# Tuning a nanobody against a DUF3194 protein

The target is a DUF3194 domain-containing protein from a Candidatus Bathyarchaeota archaeon.

Target sequence: MTERRTSLSALTYEELERICDIAEEAARKYIVSKVPKEGISDLTISVSLESSESLNINVDVEVRLSPIYGNVNVKELVRGSVKAAFKAVEKHLSSIRRMSHEQCGVHTKN

Starting nanobody, numbered sequentially along the chain: QVQLQESGGGLVQAGGSLRLSCAASGGTIIPFDMAWFRQAPGKAREFAAGINRLGDSTDYEDSVKGRFTISRDNAKNTMYLQMNSLKPEDTAVYYCAARALVYDEERGRITLKNYWGKGTQVTVSS

Predicted structure:
Amino acid sequence: MTERRTSLSALTYEELERICDIAEEAARKYIVSKVPKEGISDLTISVSLESSESLNINVDVEVRLSPIYGNVNVKELVRGSVKAAFKAVEKHLSSIRRMSHEQCGVHTKN
Amino acid sequence: QVQLQESGGGLVQAGGSLRLSCAASGGTIIPFDMAWFRQAPGKAREFAAGINRLGDSTDYEDSVKGRFTISRDNAKNTMYLQMNSLKPEDTAVYYCAARALVYDEERGRITLKNYWGKGTQVTVSS
Repeated sequence: MTERRTSLSALTYEELERICDIAEEAARKYIVSKVPKEGISDLTISVSLESSESLNINVDVEVRLSPIYGNVNVKELVRGSVKAAFKAVEKHLSSIRRMSHEQCGVHTKN
Repeated sequence: QVQLQESGGGLVQAGGSLRLSCAASGGTIIPFDMAWFRQAPGKAREFAAGINRLGDSTDYEDSVKGRFTISRDNAKNTMYLQMNSLKPEDTAVYYCAARALVYDEERGRITLKNYWGKGTQVTVSS
């Protein structure tokens, strides 16, 4: 059996960049929905891609809160933001018509 | 983990029809894009037909266009391939393929994975 890598690489660079932007924005939106901007000392959201047997999208969130929000569970806040990123990416991929034309391998038509 | 199971293959005379099914089961992952690939004896596996999650966008390899119809029933997590006007050249193992998004919450990782069925034999005799 032949494993076709082209279905994973069928996504264009522009489409991959869009997915990363959606993940970052959703994670950021989640955090600011839970803690006002004034309470966030530092926020870094890193989205990276790894291509191997599959396409992996890694979302890493680092957040530091001001002391007046010391009762907020940072680990849960981070976990929630990553989950929000996943949901946003899933929704985007489920709605995009063009994904179906590229997902299952190379289909060359002139 | 998602598993794909094909059924409906068999032996049919040229000009006949078959309907293939691919049932998706296992895990909490719902496939969004699905397709049929086929592999004739001594040839590479090739795309035959594809369908998006909503079922409103389809694509076909030129040699099957007009004869094959792909569809899906998302309530049953099942994809179908209606194959009409079959030719000996359609003889192949037909594979169901699906693309799905997998979330690893603990690692903060989202993985776009391809899943493959084991295949079902279609033999078209002259």

Every structure and binding effect here, however plausible, is computed rather than measured.

## 1. R109V

How does R109V, in the binder's CDR3, change binding?

Result: Predicted binding stays about the same. Arginine rests against target N56 and hydrogen-bonds to N58; valine keeps only the first contact. That bond may be dispensable, or offset by new contacts with target L93 as the binder shifts. The starting sequence remains the working design.

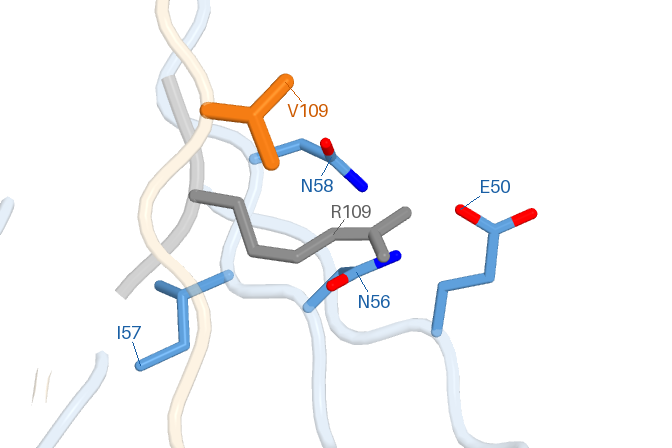
R109V beside target N56 and N58, with the old side chain gray, the new one orange and target residues blue. These views use one predicted model apiece and draw its polar contacts as dashes; the text goes by what most predictions agree on, which may be fewer bonds.

## 2. R99T

What is the expected affinity change for the CDR3 variant R99T?

Result: A predicted decrease, so the edit is dropped. The arginine only grazes target A10 and L11, yet with threonine the binder cannot be placed reliably. Such faint contacts do not explain the loss.

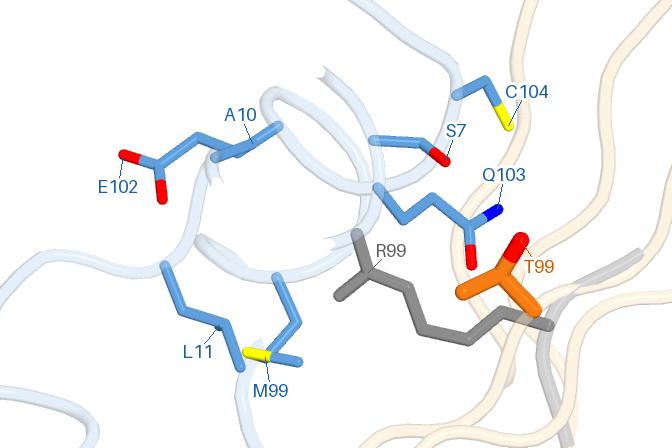
R99T laid onto the earlier pose, near target A10 and L11.

## 3. F32V and R109N

What is the net effect of combining F32V in CDR1 with R109N?

Result: A net loss in modelled binding. Binder F32 lies against target L93, and R109 meets target N56 and N58. The variant's position is too uncertain to show what replaces these contacts. Either edit could be responsible, and neither stays.

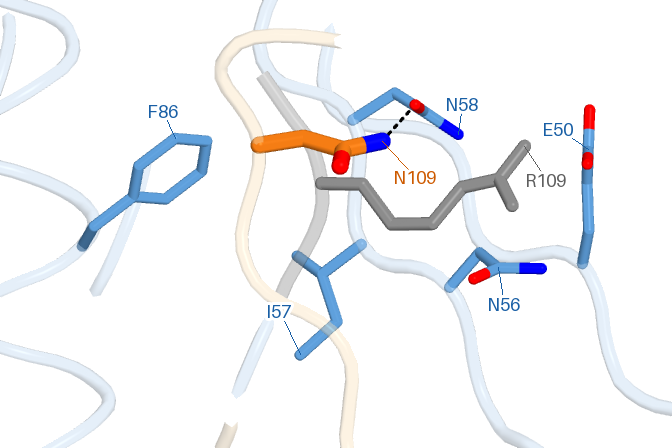
R109N near target N56 and N58.

## 4. E105Q and R109F

Should you expect E105Q with R109F, both in CDR3, to boost binding?

Result: No, a decline is predicted, and both are discarded. Neutral glutamine cannot reproduce E105's salt bridge to target R79, nor phenylalanine R109's hydrogen bond to target N58. With no dependable model of the complex, the cause remains open.

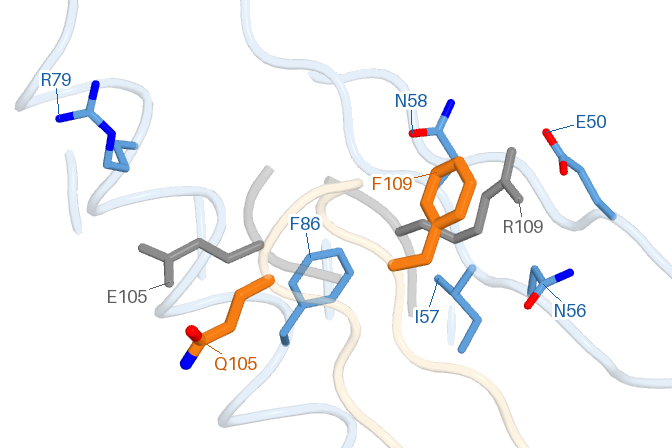
E105Q and R109F near target R79, N56 and N58.

## 5. R99Q

How does R99Q affect binding?

Result: It leaves predicted binding much as it is, and is not kept. A light touch on target A10 and L11 becomes one on R97. Since glutamine is tolerated and threonine is not, length or lack of branching may matter more here than charge.

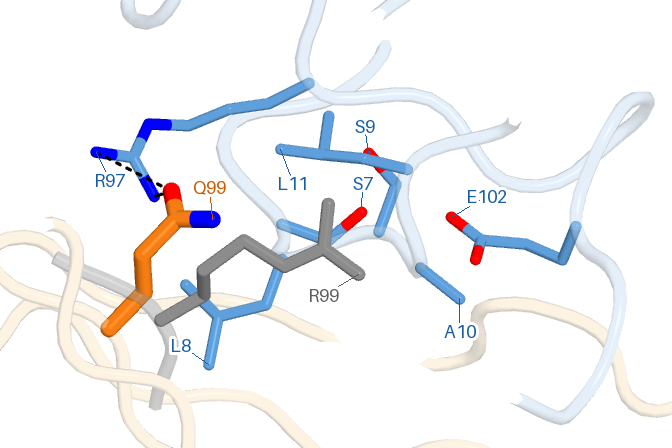
R99Q near target A10, L11 and R97.

## 6. V102T and I110M

What affinity change is expected from V102T with I110M in CDR3?

Result: A predicted increase, making this the working design. Methionine preserves isoleucine's backbone hydrogen bond to target I57 and its contact with F86, and also nestles against I57 and V89. Position 102 goes from brushing target F86 to no lasting contact. Flexible methionine plausibly fills the hydrophobic space between the target's strand and helix, though the edits are not tested separately.

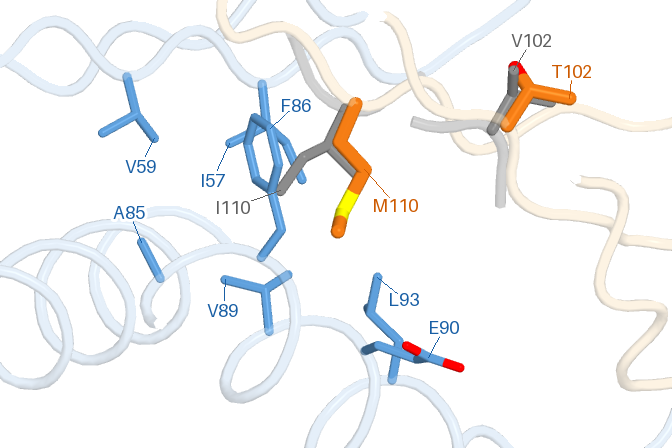
I110M and V102T near target I57, F86 and V89.

## 7. Y103L

What is the net effect of adding Y103L in CDR3?

Result: A net gain in predicted binding, and the edit is carried forward. Tyrosine touches target F86 and hydrogen-bonds to E90; leucine gives up that bond and lies against K83 and F86. The smaller side chain may let the loop settle better, since binder L101 gains contacts with target F86 and V89.

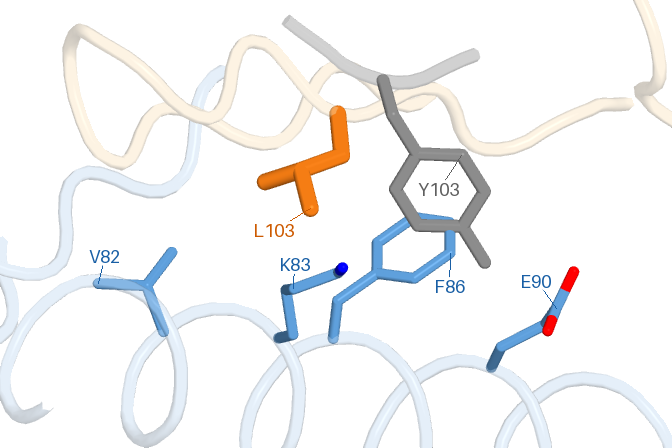
Y103L beside target K83, F86 and E90.

## 8. L101K

Is L101K, in CDR3, likely to strengthen binding?

Result: No, the prediction is a decline, so leucine stays. It spans F86, V89, E90 and L93 on the target helix. Lysine meets only E90, forming a salt bridge, and the binder docks differently. The charge pair apparently cannot repay the lost hydrophobic contacts.

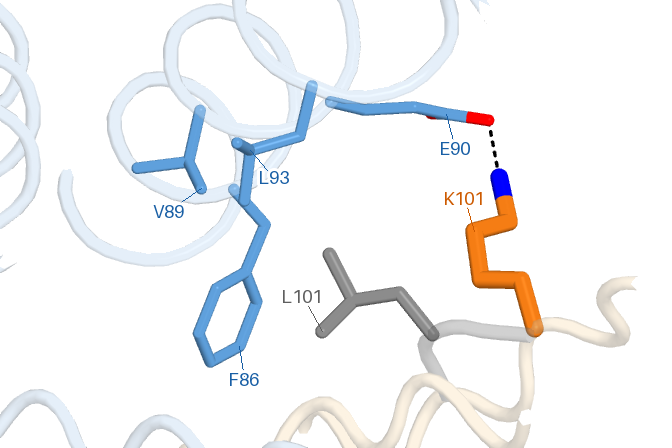
L101K near target F86, V89, E90 and L93.

## 9. R53K

What does R53K, in CDR2, do to binding?

Result: Modelled binding holds steady, and arginine is retained. Lysine keeps the salt bridge to target E90 but loses the hydrogen bond to S94, suggesting that this bond adds little.

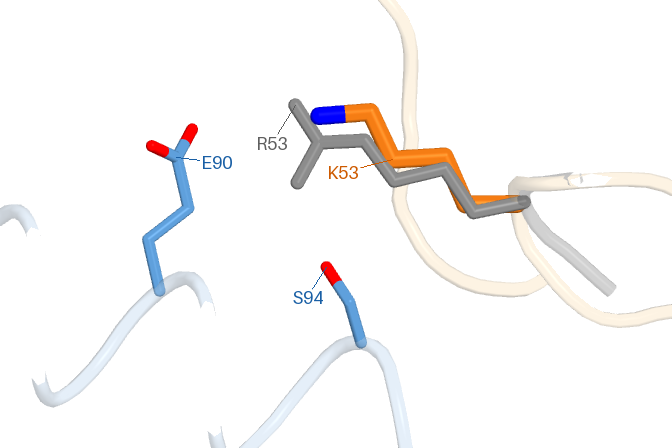
R53K beside target E90 and S94.

## 10. G108F and T111S

What is the expected affinity change for G108F with T111S in CDR3?

Result: None to speak of, and neither is adopted. Phenylalanine maintains glycine's backbone bond to target V59 and adds contacts with V78 and V82. Serine, like threonine, hydrogen-bonds to target N56. The shifted binder gains contacts with target R97 but loses some with L93, S94 and S54, perhaps an even trade.

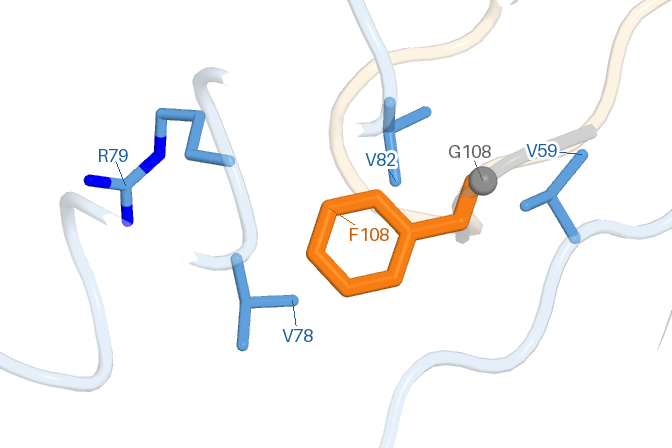
G108F near target V59, V78 and V82.

## 11. D59I

What is the net effect of D59I in CDR2?

Result: No net effect is predicted, so aspartate stays. It has no consistent partner in the working design, whereas isoleucine meets target M99, S100 and H101. Extra contact with this possibly mobile loop need not mean a better design.

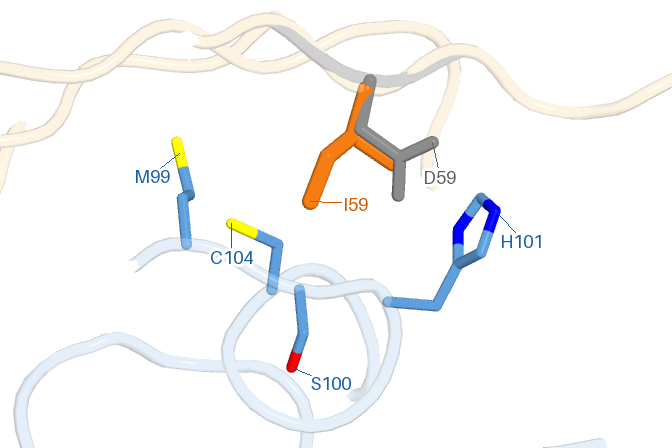
D59I near target M99, S100 and H101, with the old binder laid onto the new pose.

## 12. N114G

Should N114G, in CDR3, boost binding?

Result: Yes, a boost is predicted, and the edit joins the working design. Asparagine hydrogen-bonds to the backbone of target L8; glycine merely skims S7, L8, S9 and M99. Removing the side chain may let the binder reseat: its framework residues F37 and F47 now reach target R97, although F32 leaves target L93.

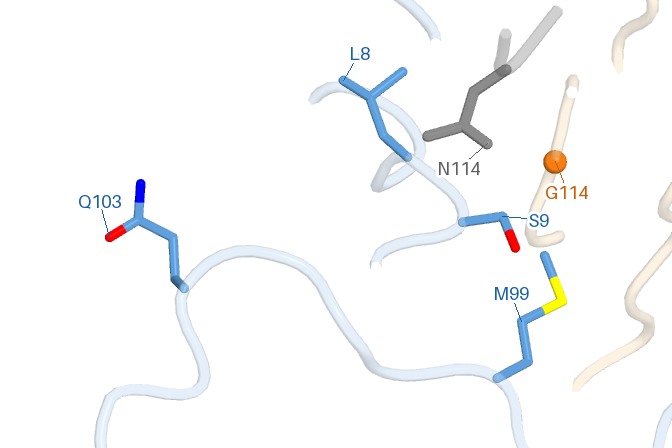
N114G near target L8, S9 and M99.

## 13. R109K

How does R109K alter binding?

Result: Predicted binding is essentially unchanged, and the edit is set aside. Lysine still touches target N56 but lacks arginine's current salt bridge to E50 and hydrogen bond to N58. As with valine, these polar links appear optional.

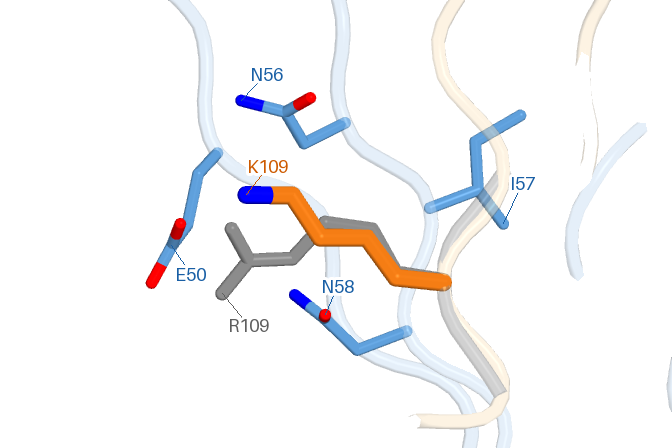
R109K near target E50, N56 and N58.

## 14. L101S and G114H

What affinity change is expected for L101S with G114H?

Result: A large predicted decrease; both are dropped. Serine trades leucine's contacts with target F86, V89 and E90 for a hydrogen bond to E90. Histidine presses against target L8, which glycine only brushes. Lost hydrophobic cover is a plausible cause, but histidine may contribute.

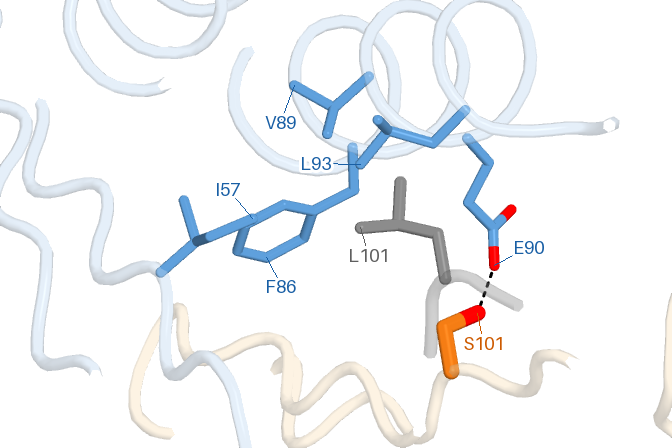
L101S near target F86, V89 and E90.

## 15. F32L and G108S

What is the net effect of F32L together with G108S?

Result: A net gain in modelled binding, giving a new working design. Leucine restores the contact with target L93 that phenylalanine has lost, while serine keeps glycine's backbone bond to target V59. As the binder shifts, its I30 reaches target E90 and its D33 engages target R97 and R98, though its F37 and F47 leave R97. A better CDR1 fit may explain the gain, but neither edit can be credited alone.

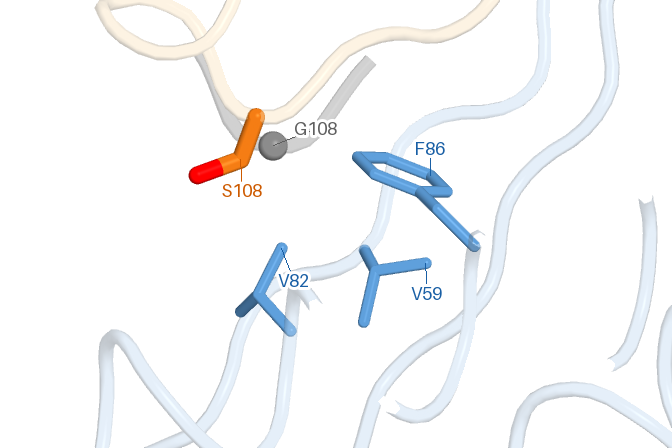
G108S near target V59, V82 and F86.

## 16. L101F

Would you expect L101F to boost binding?

Result: No, a steep decline is predicted, so it is not kept. Phenylalanine touches target E90 and L93, as leucine now does, but the binder moves and its I30, L32 and D33 lose contacts. Binder R45 also approaches the like-charged target R5. The ring may be too bulky, so hydrophobicity alone seems insufficient.

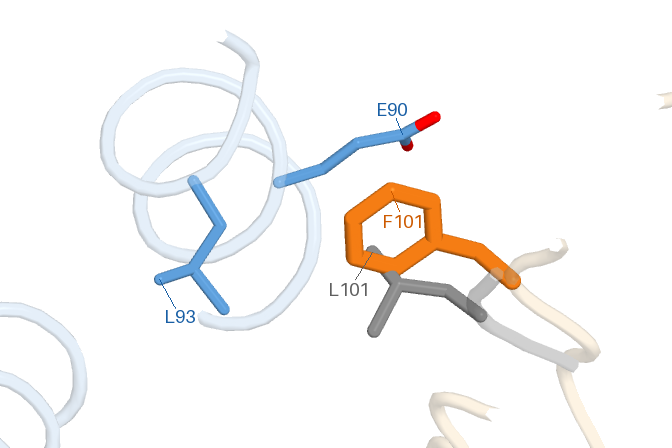
L101F beside target E90 and L93.

## 17. L101N

How does L101N change binding?

Result: It sharply erodes predicted binding, and leucine again stays. Asparagine, of similar size, touches and hydrogen-bonds to target E90 but loses L93. Together with the other replacements, this suggests the site needs both leucine's shape and its nonpolar surface.

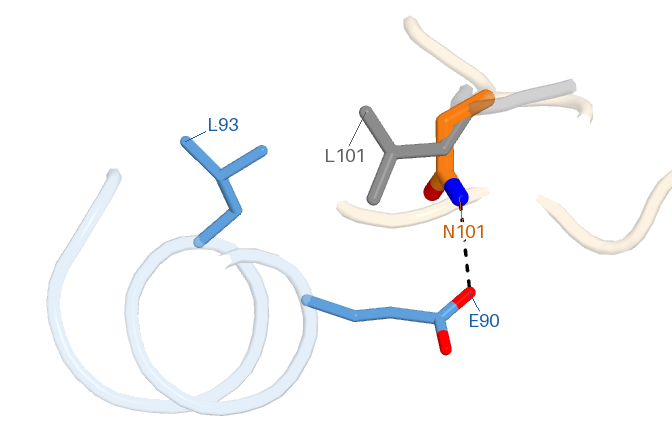
L101N beside target E90 and L93.

## 18. T28I and G114D

What is the expected affinity change for T28I in CDR1 with G114D?

Result: A predicted decrease, and both are left out. Neither residue at position 28 makes lasting contact with the target. Aspartate sits more firmly against target L8 than glycine does, while binder D33 loses target R97 and R98. A side chain at 114 may displace the binder, though T28I could also matter.

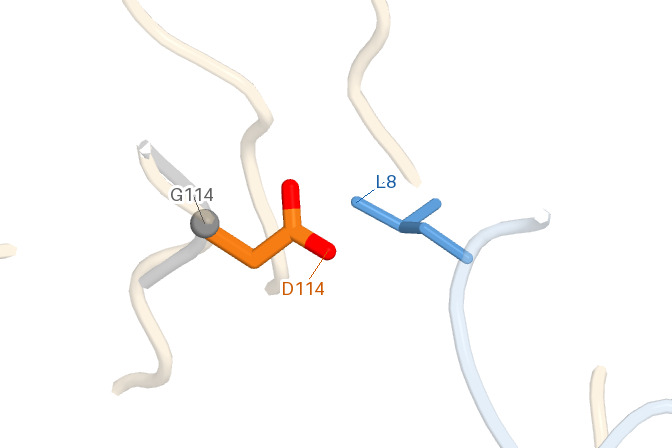
G114D near target L8, with the old binder laid onto the new pose.

## 19. G50F

What is the net effect of G50F in CDR2?

Result: A net loss in predicted binding, so glycine stays. It only grazes target R97, whereas phenylalanine leans against M99. Binder D33 and N52 lose their hydrogen bonds to the backbone of target R98 and S95, respectively, suggesting that the ring crowds this stretch.

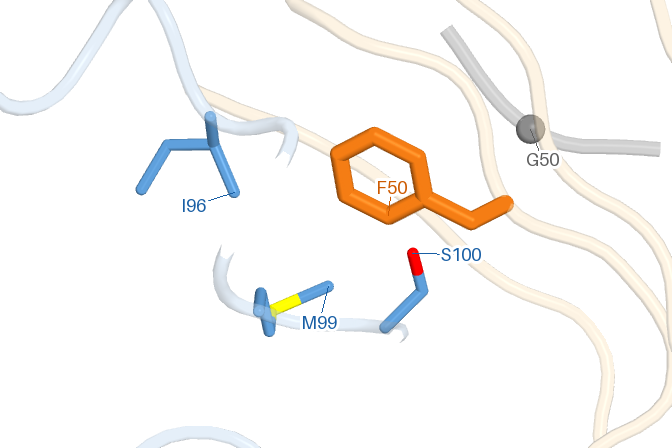
G50F near target I96, M99 and S100.

## The final design

The best design is variant 15, carrying F32L, V102T, Y103L, G108S, I110M and N114G. It is predicted to bind far better than the start, and its interface is modelled with confidence.

Final sequence: QVQLQESGGGLVQAGGSLRLSCAASGGTIIPLDMAWFRQAPGKAREFAAGINRLGDSTDYEDSVKGRFTISRDNAKNTMYLQMNSLKPEDTAVYYCAARALTLDEERSRMTLKGYWGKGTQVTVSS

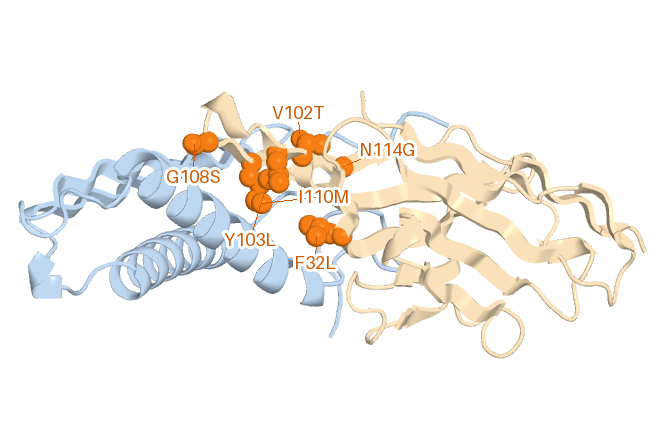
The final complex, with the target pale blue, the binder pale orange and side chains that differ from the start as orange spheres.

## What this target wants

The predictions favor a CDR3 that pairs with the target's strand, with binder positions 108, 110 and 112 forming backbone bonds to target V59, I57 and L55. Alongside, they favor aliphatic side chains against the helix bearing target F86, V89 and L93: leucine at binder 101 and 103 and, on evidence from paired edits, methionine at 110 and leucine at 32.

Binder D33, N52, S57 and D59 provide polar contacts with target S95, R97 and R98, while glycine at binder 50 and 114 appears to leave useful room. Binder positions 53, 59 and 109 tolerate some substitution.

Above all, the predictions argue against charged, polar or aromatic replacements for binder L101. They also disfavor threonine at binder 99 and bulk at 50, and an added hydrogen bond or salt bridge does not appear to make up for a poorer hydrophobic fit.